A glutamate in the loop at the very end of the target is the most distinctive residue of this site: in the starting design it takes both a salt bridge and a hydrogen bond from the binder. The target is a phage tail assembly protein from Negativicutes, and the binder is an antibody Fv. All structures and outcomes here are computed predictions, untested by experiment.

Target sequence: MKEKENELVNAEIVDQENILHLTTPLPNGQTEIYFDFAKLNGYALLACMSQAKKKDKLMTVPALSMEYQAMVAAAAAKMKYDDILNLSGPDFMAACLKAQNFLLPKEP

Starting design: VH: QVQLVQSGAEVKKPGASVKVSCKAFGYTLTNSIVHWVRQAPGQGLEWVGWILFSEGITRYAQKFQGRVTMTRDTSISTAYMELSRLRSDDTAVYYCARAGLRGYPRFPSWGQGTMVTVSS VL: DIQMTQSPSSVSASVGDRVTIACQASQYIFFLLNWYQQRPGKAPQLLIYAAITLASGVPSRFSGSGSGTDFTLTINSLQPEDFATYYCQQLNSYGSTFGGGTKLEIK

Structure prediction before any mutation:
Amino acid sequence: MKEKENELVNAEIVDQENILHLTTPLPNGQTEIYFDFAKLNGYALLACMSQAKKKDKLMTVPALSMEYQAMVAAAAAKMKYDDILNLSGPDFMAACLKAQNFLLPKEP
Amino acid sequence: QVQLVQSGAEVKKPGASVKVSCKAFGYTLTNSIVHWVRQAPGQGLEWVGWILFSEGITRYAQKFQGRVTMTRDTSISTAYMELSRLRSDDTAVYYCARAGLRGYPRFPSWGQGTMVTVSS
Amino acid sequence: DIQMTQSPSSVSASVGDRVTIACQASQYIFFLLNWYQQRPGKAPQLLIYAAITLASGVPSRFSGSGSGTDFTLTINSLQPEDFATYYCQQLNSYGSTFGGGTKLEIK
Repeated sequence: MKEKENELVNAEIVDQENILHLTTPLPNGQTEIYFDFAKLNGYALLACMSQAKKKDKLMTVPALSMEYQAMVAAAAAKMKYDDILNLSGPDFMAACLKAQNFLLPKEP
Repeated sequence: QVQLVQSGAEVKKPGASVKVSCKAFGYTLTNSIVHWVRQAPGQGLEWVGWILFSEGITRYAQKFQGRVTMTRDTSISTAYMELSRLRSDDTAVYYCARAGLRGYPRFPSWGQGTMVTVSS
Repeated sequence: DIQMTQSPSSVSASVGDRVTIACQASQYIFFLLNWYQQRPGKAPQLLIYAAITLASGVPSRFSGSGSGTDFTLTINSLQPEDFATYYCQQLNSYGSTFGGGTKLEIK
């Protein structure tokens, strides 16, 4: 039992890093979103930042701004920014969290 | 295990300033936001502001704008809060609290508190 | 500023009782809501974050629920060490506000 739980926890950790299991399916019936953060280069991140600054005037630390996080999540998922905004509240926050974790250093 | 140790109690006159320190042991604050929260005797918790430890970027509650300055010294893992033009209603225990940069925001670690008493 | 309204301000209960504490935000905060326990003379301690997630080491008799604006902390089967003051907290990248607190006293 504990050995299986440890293996399942490891798979869930990898899942949580790149895959969002939606609480509310997308209009096309899709129940998961995959975030390919590794494909985002500096040009993509700077483009997201430029757009996010227009919407989040209080931005002081971009990686902590939900506007920037949502734009990075959209880019990683190859989705429109508005499609991320139209997610349910919990799904939207989870998408933003995945982007935040990508943008910020791991704790030691 | 993170341990936040704050400087000792202070007694001040109205109009003076106070500077409280918060030093981390057993963990670096490099990837942290340090928050300051105060509690007047018998009262609830009141957020004062935060400092992003690595960059020194700050944000203060509107109530404290112009009177509070938060700084840090990265070489000794210490954050500071200075409150100026003290009034009697600034009498409170001042806490530092640490938040990580990842995951949902929360304060898993708090300093022991520093009592600041402002009396004539 | 986001205001957090916490109720009741105090409650008397006996060991073994179930207690429910409410917290209401003045604006939609998703589930960015934390709960803290504070014993007299001590710093607050994190109980629950993200509305429902128990912090490390917190007994399972504590549970959180809610999202949006209305949140609840429930303590099942009160123990002697649970008599303390409880605070809800809204916390985002811009700042934080706390509820007024709920003092839980032994009946």

Binder residues are marked HC (heavy chain) or LC (light chain), and unmarked residues belong to the target. Numbering runs sequentially along each chain.

## HC Ile57 to leucine

With leucine in place of HC Ile57, the complex is predicted to form less readily. The isoleucine, in CDR-H2, rests against the target's Val61, while the variant cannot be placed reliably. Both side chains are greasy, so shape probably matters.

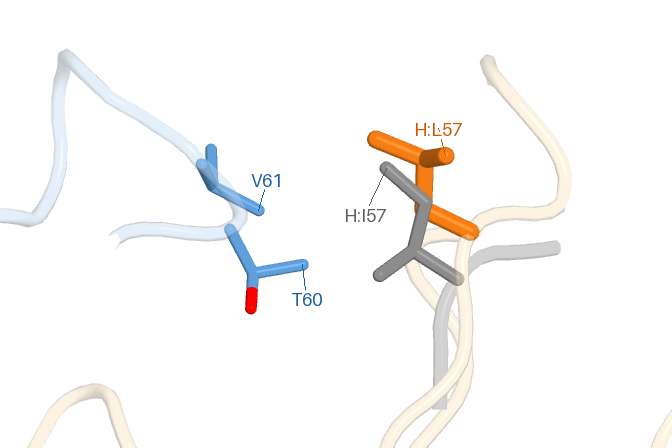
Leucine (orange) in place of HC Ile57 (gray), with the target's Thr60 and Val61 in blue. Each close-up shows one of several predicted models, with close polar atoms joined by dashes; the text goes by what most predictions agree on, which may be fewer bonds.

## HC Arg102 to glycine

Glycine in place of HC Arg102 greatly diminishes predicted binding. This CDR-H3 arginine lies along Asn101, Leu104, Pro105 and Lys106, hydrogen bonding to the target's backbone. The variant finds no dependable pose, plausibly because that anchor is gone.

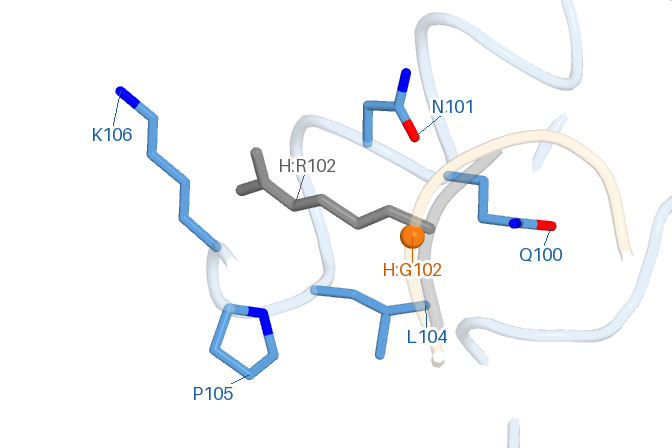
Glycine in place of HC Arg102, overlaid on the earlier pose, with Asn101, Leu104, Pro105 and Lys106.

## LC Ser93 to glutamate

Glutamate in place of LC Ser93 is a large predicted gain for binding. The CDR-L3 serine touches Leu64 and bonds to its backbone; glutamate lies against Leu64 and Ser65 and bonds to the Met66 backbone. Its longer reach apparently outweighs the like charge of nearby Asp56 and a lost backbone hydrogen bond from HC Leu101 to Gln100. This variant becomes the current lead.

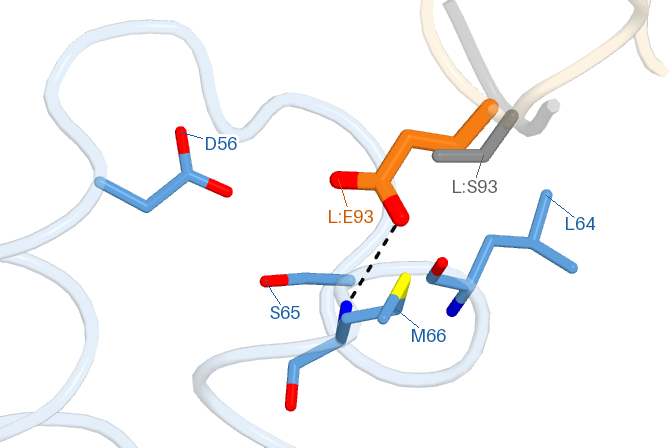
Glutamate in place of LC Ser93, with Asp56, Leu64, Ser65 and Met66.

## HC Arg59 to tyrosine

Versus the current lead, the variant with tyrosine in place of HC Arg59 is expected to bind worse. The CDR-H2 arginine hydrogen bonds to Thr60 and the Leu58 backbone. Tyrosine only grazes both, perhaps being too stiff to reach them properly.

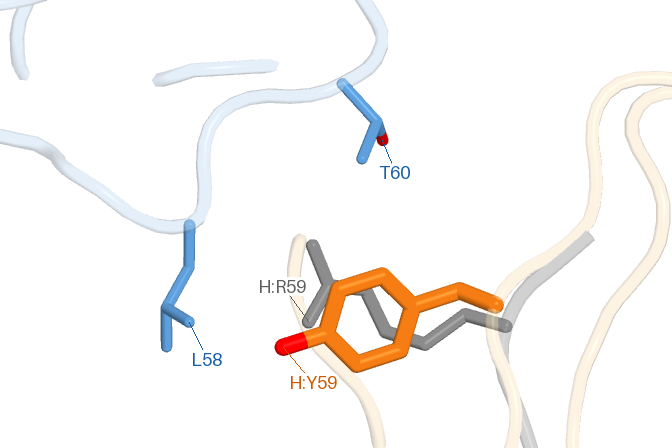
Tyrosine in place of HC Arg59, with Leu58 and Thr60.

## HC Asn31 to aspartate

Aspartate in place of HC Asn31 makes predicted binding far inferior to the current lead's. The CDR-H1 asparagine sits against Pro105, whereas aspartate brings a negative charge close to Glu107. Repulsion may explain why HC Arg98 loses its salt bridge to Glu107 and HC Arg102 its packing against Asn101 and Lys106.

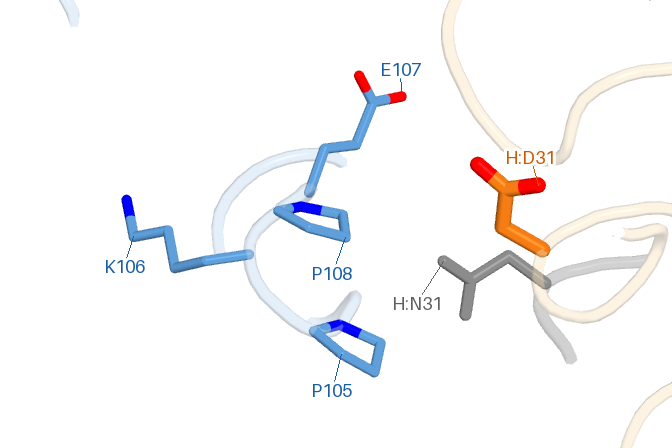
Aspartate in place of HC Asn31, with Pro105 through Pro108.

## HC Gly100 to alanine

If the binder takes alanine in place of HC Gly100, the complex is predicted to form more readily. The CDR-H3 glycine hardly reaches Glu107, but alanine packs against it, its methyl group probably filling a small gap. The mutation is carried forward.

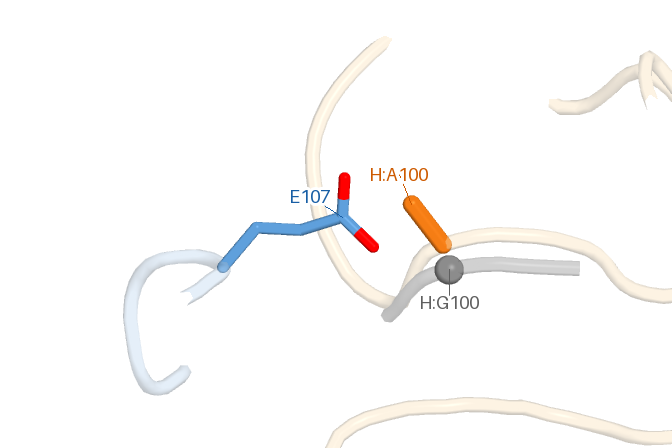
Alanine in place of HC Gly100, with Glu107.

## LC Tyr94 to serine

Here serine is examined in place of LC Tyr94, and modelled binding is diminished. The CDR-L3 tyrosine hydrogen bonds to Asp56 and covers both it and Leu58; serine seems too short, only brushing Asp56. LC Glu93 trades its bond to Met66 for bonds to Thr60 and Val61, HC Arg59 loses its bond to Thr60, and HC Ala100 leaves Glu107.

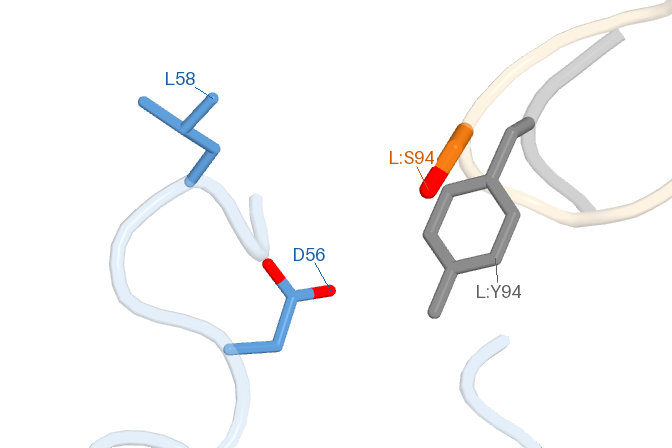
Serine in place of LC Tyr94, with Asp56 and Leu58.

## LC Leu32 to serine

Serine in place of LC Leu32 is a predicted loss for binding. The CDR-L1 leucine presses against Met93 on a target helix. Serine scarcely meets it, and LC Phe31 loses its own Met93 contact, suggesting that the methionine needs a shared hydrophobic cover.

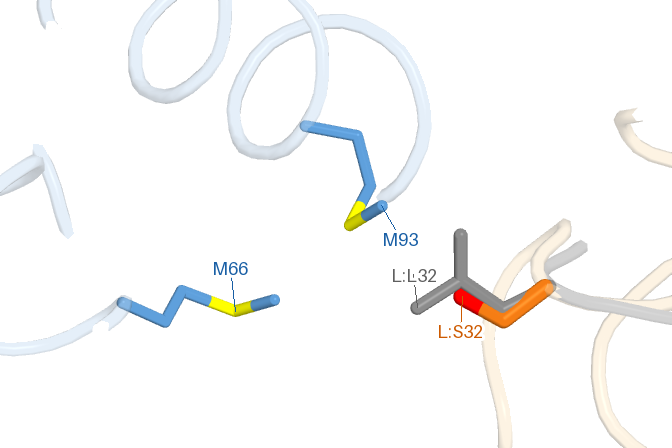
Serine in place of LC Leu32, with Met66 and Met93.

## HC Thr28 to isoleucine

The variant with isoleucine in place of HC Thr28 is expected to bind about as well as the current lead. The CDR-H1 threonine only skims Pro108 and isoleucine holds no lasting contact, so little seems at stake. Threonine stays.

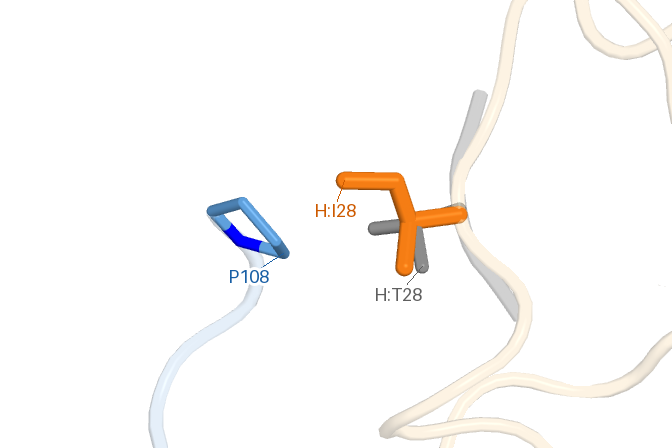
Isoleucine in place of HC Thr28, with Pro108.

## HC Arg102 to tryptophan

Tryptophan in place of HC Arg102 leaves the binder far inferior in predicted binding. Arginine bonds to the backbone of Asn101 and Leu104 and packs along the loop through Lys106; the variant has no trustworthy pose. Bulk apparently cannot replace a flexible, charged hydrogen bond donor.

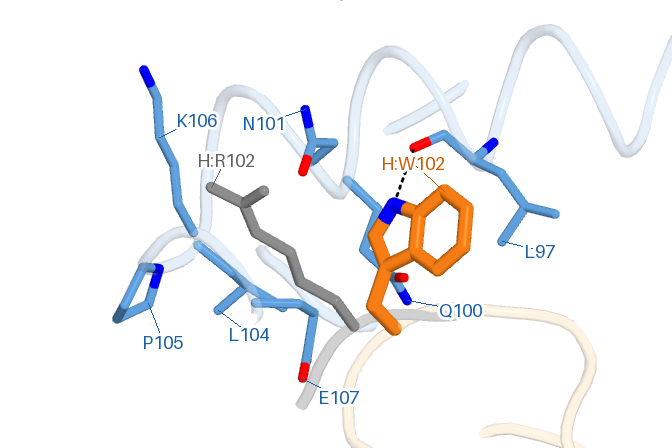
Tryptophan in place of HC Arg102, with Asn101 and Leu104 through Glu107.

## HC Leu52 to glutamine

With glutamine in place of HC Leu52, the complex is predicted to form far less readily. The CDR-H2 leucine shares Val61 with HC Ile57, and the variant yields no reliable placement. A polar amide is probably a poor partner for that valine.

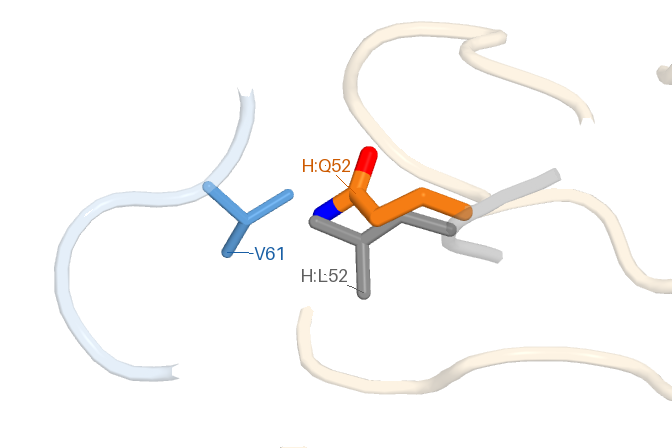
Glutamine in place of HC Leu52, with Val61.

## HC Leu101 to glutamine

Glutamine in place of HC Leu101 sharply diminishes computed binding. Both side chains lie against Leu104 and Pro105 from CDR-H3, so the contacts do not explain the drop. The cost of burying a polar group on a greasy patch is one possibility.

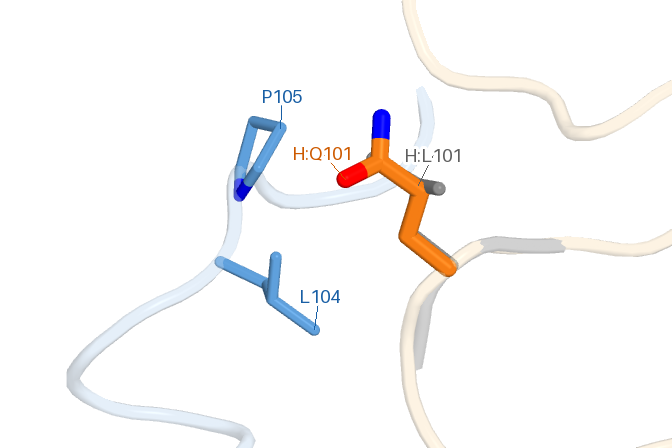
Glutamine in place of HC Leu101, with Leu104 and Pro105.

## HC Ile33 to methionine

Methionine in place of HC Ile33 is predicted to be roughly binding-neutral. Either residue meets Leu64, which suggests that this CDR-H1 position accepts more than one hydrophobic shape. The current lead keeps isoleucine.

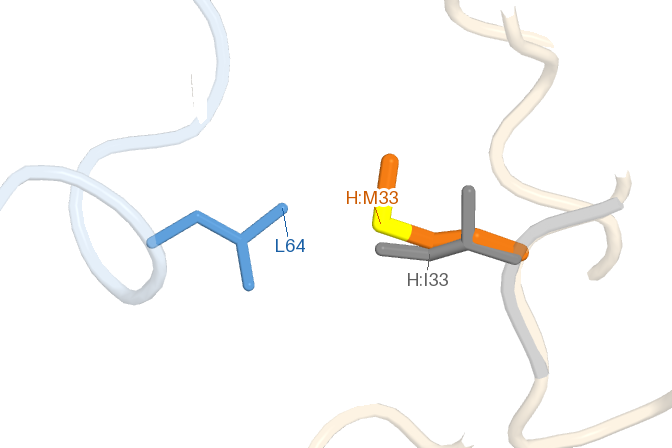
Methionine in place of HC Ile33, with Leu64.

## HC Asn31 to tyrosine

Versus the current lead, the variant with tyrosine in place of HC Asn31 is predicted to bind better. Asparagine touches Pro105 and bonds to the Lys106 backbone; tyrosine spreads across Pro105, Glu107 and Pro108. This broad contact, free of aspartate's charge, probably repays losing that bond and the contact of HC Ala100 with Glu107. The mutation joins the current lead.

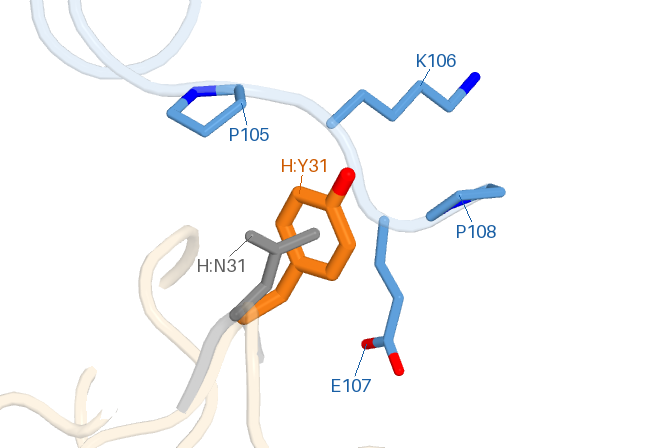
Tyrosine in place of HC Asn31, the old binder overlaid on the new pose, with Pro105 through Pro108.

## HC Tyr27 to histidine

Histidine in place of HC Tyr27 leaves expected binding on par with the current lead's. The CDR-H1 tyrosine touches and hydrogen bonds to Glu107, while histidine has no stable contact. A new contact between HC Tyr104 and Met93 may compensate. Tyrosine is retained.

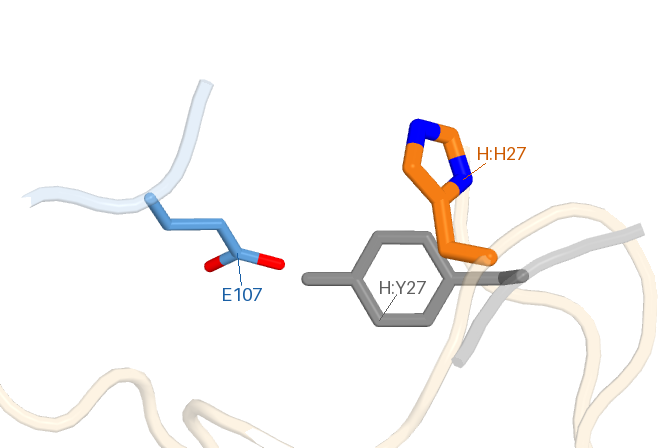
Histidine in place of HC Tyr27, with Glu107.

## LC Thr53 to histidine

With histidine in place of LC Thr53, the complex is predicted to form about as readily. Neither residue engages the target consistently from this CDR-L2 position, and the current lead stands.

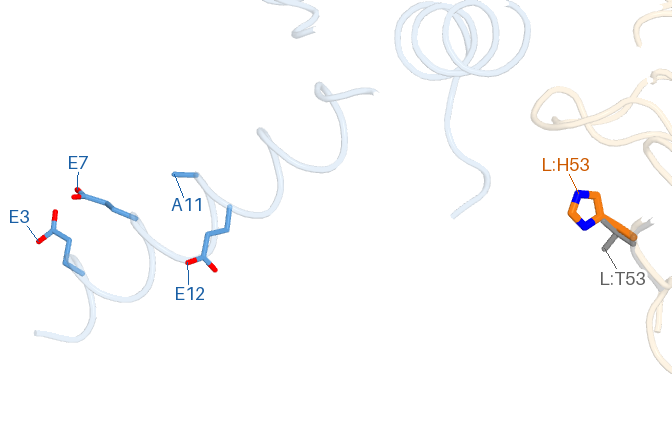
Histidine in place of LC Thr53, with Glu3, Glu7, Ala11 and Glu12.

## LC Tyr94 to lysine

Here lysine is examined in place of LC Tyr94, and modelled binding is essentially unaffected. Lysine swaps the hydrogen bond to Asp56 for a salt bridge and still lies against Leu58, apparently supplying the reach that serine lacks. HC Tyr104 gains contact with Met93, and LC Glu93 loses its Met66 bond. Tyrosine stays.

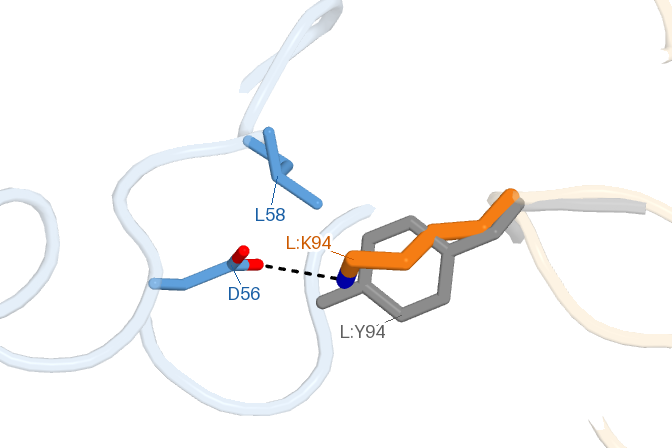
Lysine in place of LC Tyr94, with Asp56 and Leu58.

## LC Ile52 to phenylalanine

Phenylalanine in place of LC Ile52 is computed to be about neutral for binding. Neither side chain keeps a target contact from CDR-L2, and the mutation is not adopted.

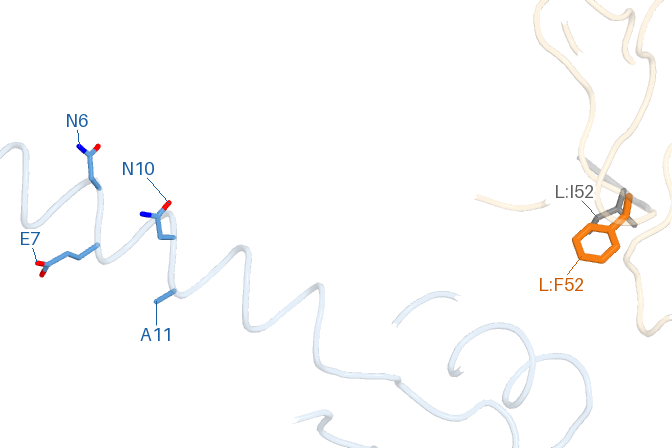
Phenylalanine in place of LC Ile52, with Asn6, Glu7, Asn10 and Ala11.

## What the predictions favor

The best design combines LC Glu93, HC Ala100 and HC Tyr31. It is predicted to bind far better than the start, with a confidently modelled interface.

Final design: VH: QVQLVQSGAEVKKPGASVKVSCKAFGYTLTYSIVHWVRQAPGQGLEWVGWILFSEGITRYAQKFQGRVTMTRDTSISTAYMELSRLRSDDTAVYYCARAALRGYPRFPSWGQGTMVTVSS VL: DIQMTQSPSSVSASVGDRVTIACQASQYIFFLLNWYQQRPGKAPQLLIYAAITLASGVPSRFSGSGSGTDFTLTINSLQPEDFATYYCQQLNEYGSTFGGGTKLEIK

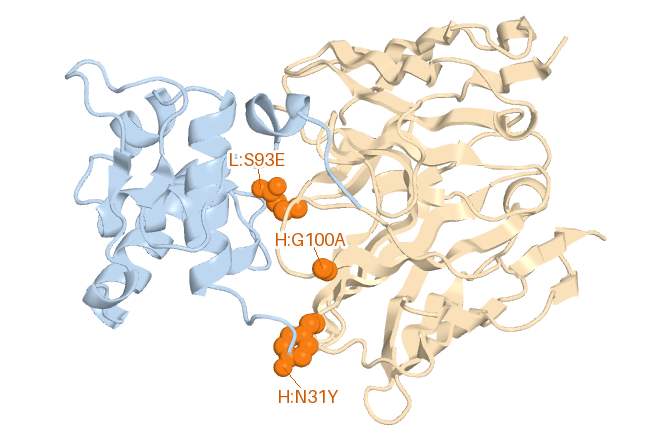
The final complex, target pale blue and binder pale orange, with side chains that differ from the start as orange spheres.

Along the target's terminal loop, the predictions favor HC Arg102 for hydrogen bonding and packing, and hydrophobic HC Leu101 against Pro105. Around Glu107, the best design keeps the HC Arg98 salt bridge, with an uncharged aromatic ring at HC 31 and alanine rather than glycine at HC 100.

The greasy spots favor hydrophobic partners: HC Leu52 and HC Ile57 on Val61, and LC Leu32, alongside LC Phe30 and LC Phe31, on Met93. From Asp56 to Met66, long side chains that hydrogen bond do best: HC Arg59, LC Glu93, and tyrosine or lysine at LC 94.

The predictions argue most strongly against replacing HC Arg102, putting an acid at HC 31, or making HC 52 or HC 101 polar. They also disfavor cutting LC 32 or LC 94 down to serine, and even reshaping HC Ile57 into leucine.